The target is a phosphopantetheine-binding protein from Thermodesulfobacteriota.

Target sequence: MDVFQGIRESLTEILDVDTEEITPETYLMRDLGAESIDQLELSVALNARFGIEINDDQLFLRTLRACLNEAAEHRGDAAVHLGERFPFLGRDRIGEVLATLDGGPVLKVKDLVAYTSWRLGTGR

Starting nanobody, numbered sequentially along the chain: QVQLQESGGGLVQAGGSLRLSCAASGRTISNYAMGWFRQAPGKEREFVAAISITGSFTKYVDSVKGRFTISRDNSKNTVYLEMNSLKPEDTAVYYCGARERHSGTIDGLENYDYWGQGTQVTVSS

The predicted pose of the binder on its target:
């Protein structure tokens, strides 16, 4: 099963949104209004569908701000810290995240795809 | 309540261009998907274009693809429809709509909660 399609199907069922509006660039919270209970349901659905163990803090970027604070406290490079904490995010996506922080929650559907694909590739 | 006011309509020759504006007041549009619909005489109101809350998704009716561009400017609380290569069949009253809910299709008339009064666009041959 295509990872993107599987995630889109899960989101459609959990959030009752039109599948057409779900693209890789769709914001999970800002566009689709996902709340904490929806994230929990998504984590369960991804575990069931893909057979992977889910780390919610990574999948939903929940430690993003803590990571940035650590980088600032140690006068370190924020992008390097993010890459270490969220290894499934590519360099371009990390740059985009850092550039768009002021717009609210940054999590996109393509990040869910990247996480899931990374977990499938590691066999965990 | 959000109040919507369209402007920028008028009479234009075929092949010409217009830019419609939809200025919002009462509430910011930053939490709404926005759409443009049009109604020609004797016809039902039909979908033209829509843009998601963040702008990450846009949709156009096939007859306007490549000619019309929807955009939003949250700092001006305004949504735009840039119309190029206008044709006589584009003649209609154009309405701006705001959708607060996350469910339903972005092109569905019934899914829009607030509407403007409309602006007339007339394209002469």
């Amino acid at each position: 099963m295509d990872v993107f399609q599987g995630i889109r199907e899960s989101l459609t069922e959990i959030l009752d949104v039109d599948t057409e509006e779900i693209t890789p660039e769709t914001y999970l919270m800002r566009d689709l209004g996902a709340e904490s209970i929806d994230q929990l349901e998504l984590s369960v659905a991804l575990n069931a569908r893909f057979g992977i163990e889910i780390n919610d803090d990574q999948l939903f970027l929940r430690t993003l701000r803590a990571c940035l604070n650590e980088a600032a406290e140690h006068r370190g490079d924020a992008a390097v810290h993010l890459g270490e904490r969220f290894p499934f995010l590519g360099r371009d996506r990390i740059g985009e995240v850092l550039a768009t922080l002021d717009g609210g929650p940054v999590l996109k559907v393509k990040d869910l795809v990247a996480y899931t694909s990374w977990r499938l590739g590691t066999g965990r | 309540q959000v109040q919507l006011q369209e402007s920028g309509g008028g009479l234009v020759q075929a092949g010409g261009s217009l830019r419609l504006s939809c200025a919002a007041s009462g509430r910011t549009i930053s939490n709404y998907a926005m759409g443009w619909f049009r109604q020609a005489p004797g016809k039902e109101r039909e979908f033209v274009a829509a843009i998601s809350i963040t702008g990450s998704f846009t949709k156009y009716v096939d007859s306007v693809k490549g000619r019309f561009t929807i955009s939003r400017d949250n700092s001006k609380n305004t949504v735009y429809l840039e119309m190029n290569s206008l044709k006589p069949e584009d003649t209609a009253v154009y309405y701006c709509g705001a959708r607060e809910r996350h469910s339903g299709t972005i092109d569905g008339l019934e899914n829009y909660d607030y509407w403007g009064q409309g602006t007339q666009v007339t394209v002469s041959s």

All structures and binding outcomes here are computed predictions, not measurements.

Trial 1 makes H102->V and G104->N in the binder's CDR3. H102 hydrogen-bonds to the backbone of target D31 and rests on target L32 and G33, while G104 grazes target D16, D18 and E21. Predicted affinity falls far below that of the starting design, which remains the parent. V102 keeps only target L32, and binder I106 leaves target E21. Either change could be responsible.

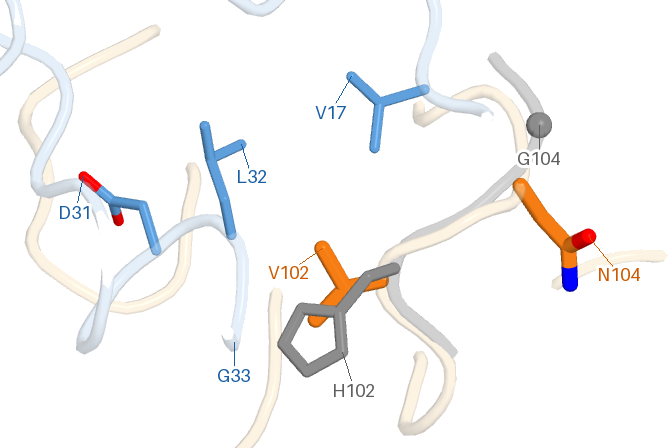
H102->V and G104->N near target V17, D31, L32 and G33, with old side chains gray, new ones orange and target residues blue. Each close-up shows one of several predicted models, with close polar atoms joined by dashes; some don't hold up in repeat predictions, and the text doesn't count them.

Trial 2 pairs G104->N with F57->L in CDR2, where the phenylalanine lies against target E20 and E21. This variant is predicted to lose much of its affinity. No reliable pose emerges, so the new contacts are unknown.

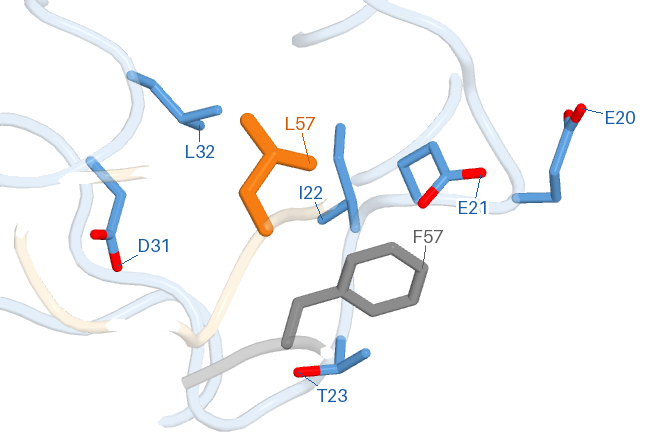
F57->L beside target E20, E21 and T23.

Trial 3 replaces the same ring using F57->E, again with G104->N. Against the target, this form is modelled to perform far worse than the parent. Its placement is uncertain. A glutamate would plausibly repel target E20 and E21, but the shared G104->N could also explain the drop.

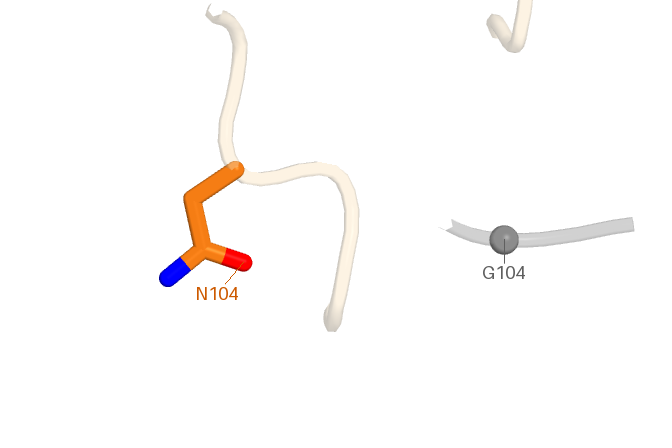
G104->N laid onto the parent's pose, with no target residue close enough to draw.

Trial 4 makes S103->L and I106->W. The serine just brushes target D16, and the isoleucine packs against target E21. Next to the parent, predicted binding is much weaker. There is no dependable pose; tryptophan may be too bulky for this spot.

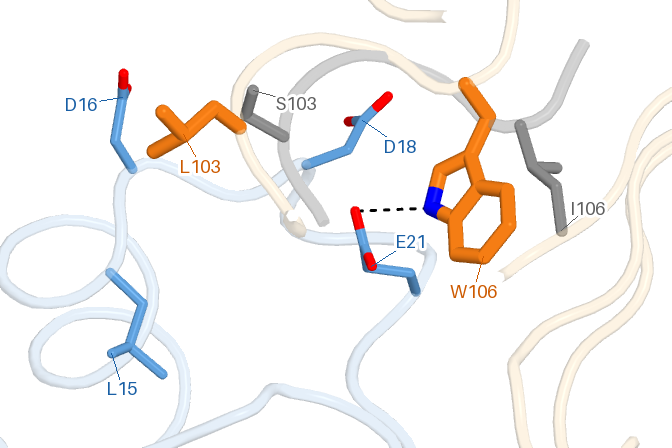
S103->L and I106->W near target L15, D16, D18 and E21.

Trial 5 combines I53->A, at a CDR2 residue skimming target R30 and D31, with H102->R, at the histidine touching target D31, L32 and G33. Carrying both, the binder is expected to interact more strongly, and it becomes the parent. R102 preserves the histidine's contacts, A53 stays peripheral, and binder S103 now packs against target D16. Positive charge may suit this acidic surface, or the smaller residue at 53 may help the loops settle.

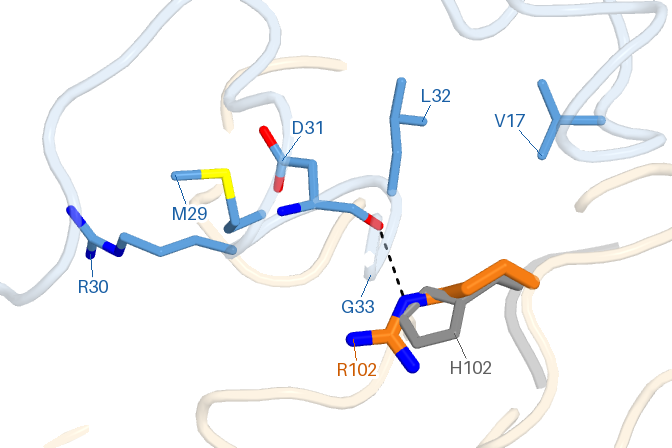
H102->R beside target D31, L32 and G33.

Trial 6 tries T54->N and I106->R. T54, in CDR2, packs against target Y27, R30 and D31, bonding to that aspartate through backbone and side chain. I106 rests on target E21 and, in this parent, makes a backbone hydrogen bond to it. Computed affinity drops sharply. The binder cannot be placed reliably, but evidently adding positive charge is no guarantee of a better prediction.

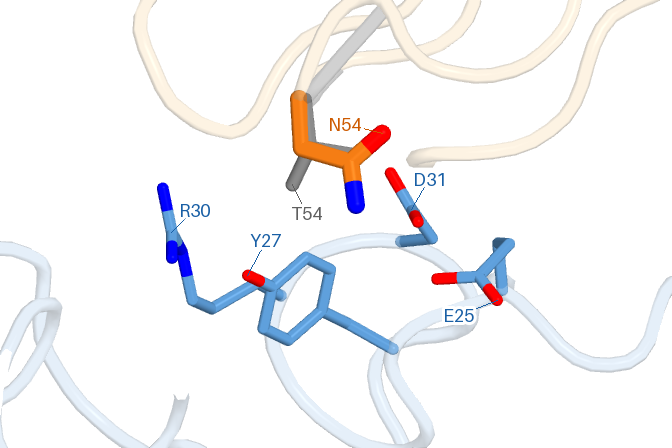
T54->N laid onto the parent's pose near target Y27, R30 and D31.

Trial 7 makes S52->V and R102->A. S52, in CDR2, hardly reaches target D31, while R102 bonds to that residue's backbone and lies on target L32 and G33. The variant is predicted to gain affinity and becomes the parent, retaining A53. V52 packs against target D31, A102 keeps only target L32, and binder S103 trades packing for a hydrogen bond to target D16. The old bond from position 102 appears dispensable, perhaps because these new contacts compensate.

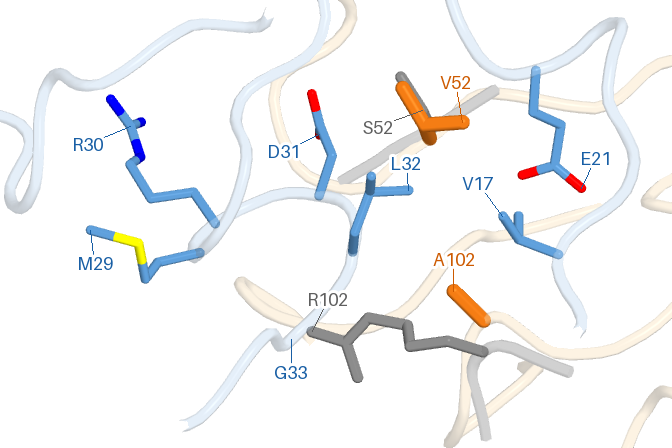
S52->V and R102->A near target D31, L32 and G33.

Trial 8 tests A53->R and I106->Y. The alanine sits at the fringe of target R30 and D31, and the isoleucine touches target E21. In the prediction, this form performs far worse than the parent. It has no trustworthy pose, though either larger side chain might crowd the interface.

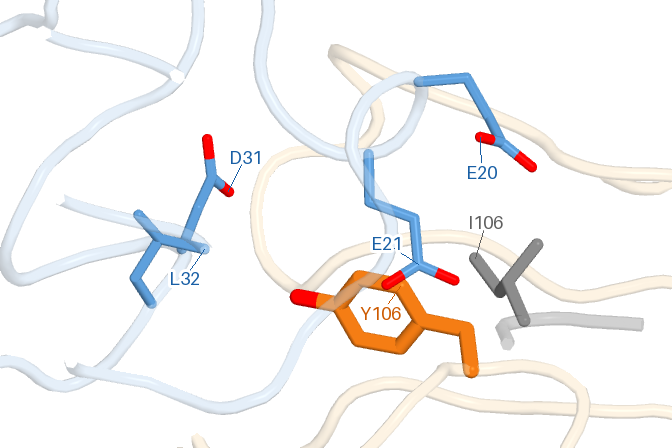
I106->Y near target E20, E21, D31 and L32.

Trial 9 makes N31->Q in CDR1, where the asparagine grazes target R30, and A102->G, where the alanine rests on target L32. Compared with the parent, modelled binding is weaker. Q31 has no stable contact, and G102 only brushes the target. Binder R101 picks up target M29, D31 and G33, but binder S103 loses its bond to target D16. The alanine's methyl may provide both packing and loop stiffness.

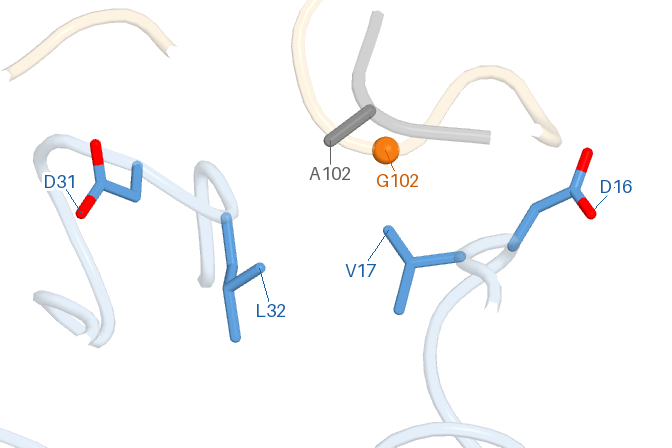
A102->G near target D16, V17, D31 and L32.

Trial 10 combines T54->Y and G104->N. T54 holds target D31, and in this parent G104 makes a backbone-to-backbone hydrogen bond with target D16. Carrying these changes, the binder has a much weaker predicted interaction. No clear pose results. Tyrosine may not fit the threonine's site, and the loop may need glycine's backbone freedom.

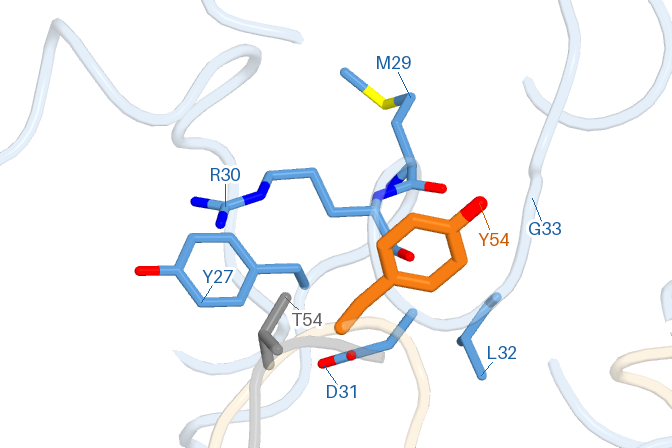
T54->Y laid onto the parent's pose near target Y27, R30 and D31.

Trial 11 makes V52->G and G104->Y, at residues touching target D31 and D16 respectively. Predicted affinity is greatly reduced, and the pose is unresolved. Losing the valine's packing and replacing the glycine at 104 are both plausible causes.

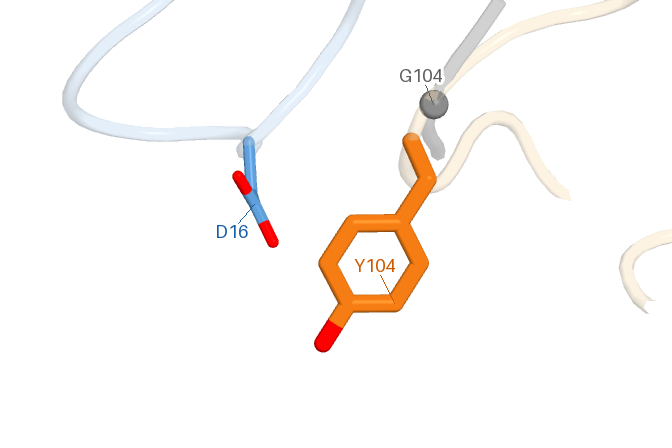
G104->Y beside target D16.

Trial 12 pairs A53->N, on the edge of target R30 and D31, with K59->Y, at a CDR2 lysine that packs and forms a salt bridge with target E20. The variant is expected to lose a great deal of affinity. Its contacts cannot be assigned, but tyrosine cannot supply that charge pairing, which probably contributes.

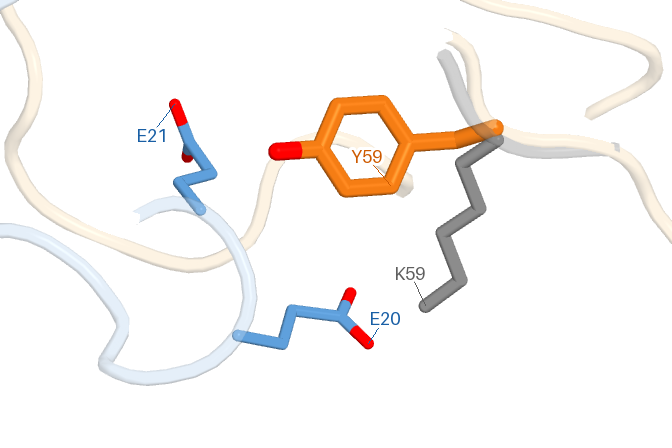
K59->Y laid onto the parent's pose near target E20 and E21.

Trial 13 tries F57->Y, at the ring on target E20 and E21, with A102->G, at the methyl on target L32. This form is computed to perform far worse than the parent. Y57 keeps its packing and adds a hydrogen bond to target E20. However, binder R101 gains the same contacts as in trial 9, while binder S103 and G104 lose their bonds to target D16 and binder I106 leaves target E21. The recurrence suggests that G102 rearranges CDR3.

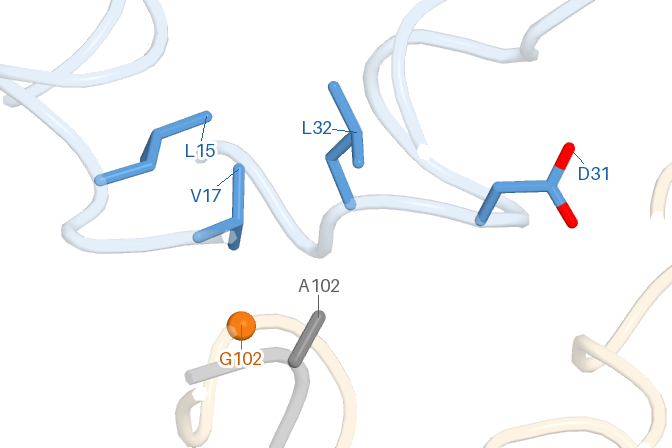
A102->G near target L15, V17, D31 and L32.

Trial 14 makes S56->P and F57->L in CDR2. S56 lies against target E25 and hydrogen-bonds to target D31, while F57 covers target E20 and E21. Versus the parent, predicted binding is far weaker. No pose is convincing. Proline removes the hydroxyl and constrains the backbone, and leucine may cover the glutamates less well.

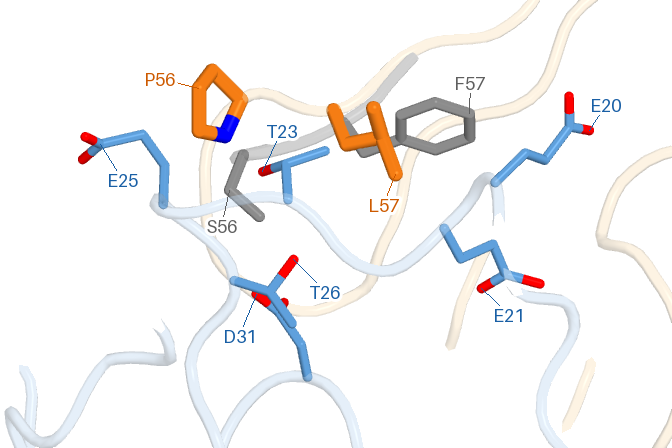
S56->P and F57->L laid onto the parent's pose near target E20, E21, E25 and D31.

Trial 15 combines S56->K, at the serine bonded to target D31, with T105->L, at a CDR3 residue resting on target D18. With this pair, the modelled interaction is much weaker than the parent's. The new contacts are uncertain, but lysine may be too long to replace a short hydrogen bond, despite its complementary charge.

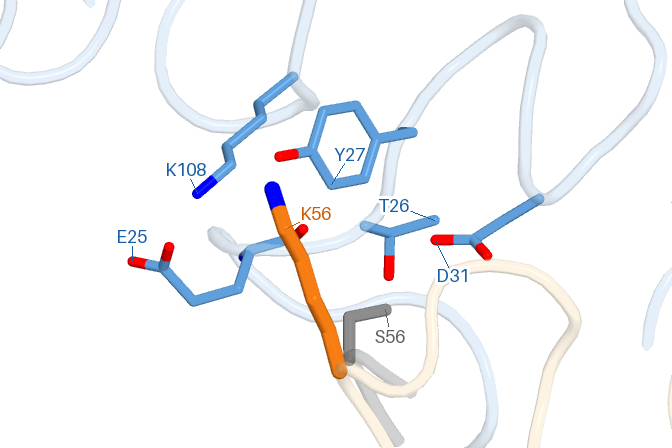
S56->K laid onto the parent's pose near target E25, Y27, D31 and K108.

Trial 16 makes S56->L and A102->R, replacing residues that touch target E25 and D31, and target L32, respectively. Computed affinity decreases steeply, with no settled pose. Arginine at 102 was tolerated in trial 5, so suspicion falls on the lost serine, although the backgrounds differ.

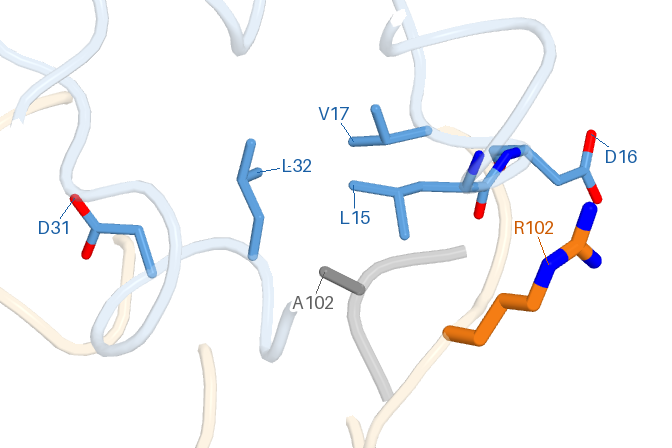
A102->R laid onto the parent's pose near target D16, V17, D31 and L32.

Trial 17 tests T54->I and S103->R, at residues hydrogen-bonded to target D31 and D16 respectively. The variant is predicted to lose affinity heavily. The pose shifts: I54 merely packs against target D31, while R103 reaches target L15 and forms a salt bridge with target D38. Binder V52 and S56 lose their hold on target D31, and binder F57 and K59 pick up target D18. The new contacts apparently cannot replace the network around target D31.

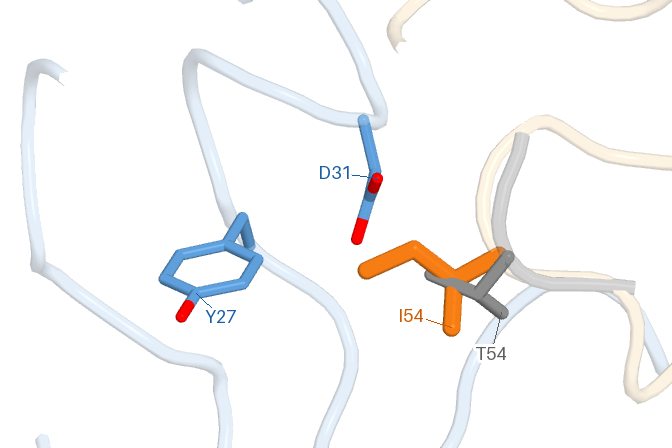
T54->I near target Y27 and D31, with the parent laid onto the new pose.

Trial 18 makes T54->S, at the threonine on target Y27, R30 and D31, and I106->L, at the isoleucine on target E21. This form is modelled to perform far worse than the parent. S54 keeps the hydrogen bonds but packs only against target Y27, and L106 still touches target E21. Despite new salt bridges elsewhere, binder S56 and S103 lose their bonds to target D31 and D16. Threonine's methyl or isoleucine's branching may help position the loops.

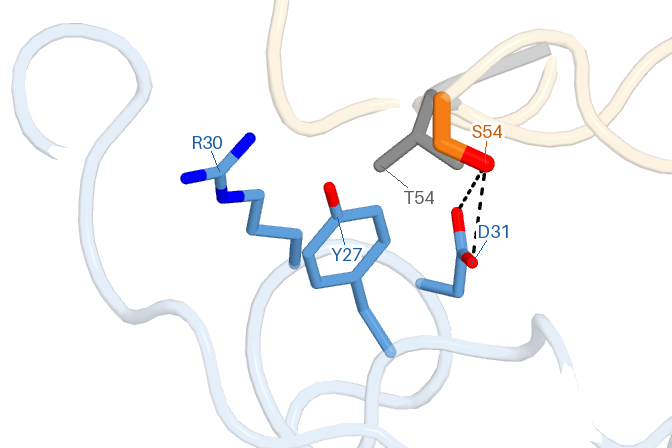
T54->S beside target Y27, R30 and D31.

The best design overall comes from trial 7. It carries S52->V, I53->A and H102->A, and is predicted to bind far better than the start, with a confidently modelled interface.

Final sequence: QVQLQESGGGLVQAGGSLRLSCAASGRTISNYAMGWFRQAPGKEREFVAAIVATGSFTKYVDSVKGRFTISRDNSKNTVYLEMNSLKPEDTAVYYCGARERASGTIDGLENYDYWGQGTQVTVSS

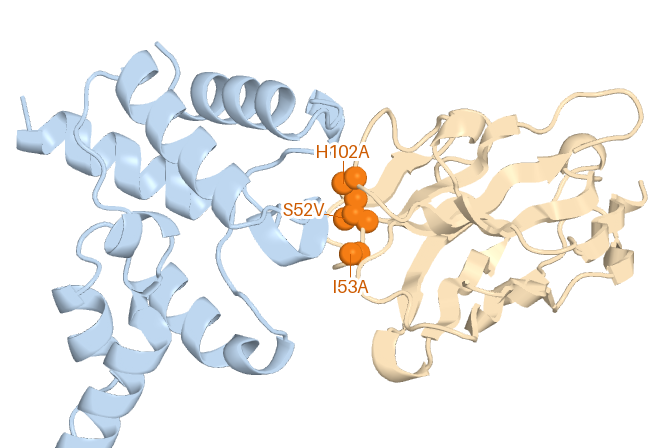
The final complex, with the target pale blue, the binder pale orange and side chains that differ from the start as orange spheres.

The predictions favor a binder that meets this acidic surface with compact, closely fitted side chains. In CDR2, that means threonine at 54 and serine at 56 bonding to target D31, valine at 52 packing against it, and a small alanine at 53. Phenylalanine at 57 covers target E20 and E21, which pair with the positive charges of binder K59 and, from CDR3, R99.

Elsewhere in CDR3, they favor alanine at 102 on target L32, serine at 103 and glycine at 104 bonding to target D16, threonine at 105 on target D18, and isoleucine at 106 on target E21. Binder D107 sits near the like-charged target E20, a possible liability left untested.

The predictions argue against glycine at 102, against replacing binder T54, S56, F57, G104 or I106, and against adding bulk or positive charge without regard to fit. Because every trial pairs changes, these preferences for individual positions remain inferences.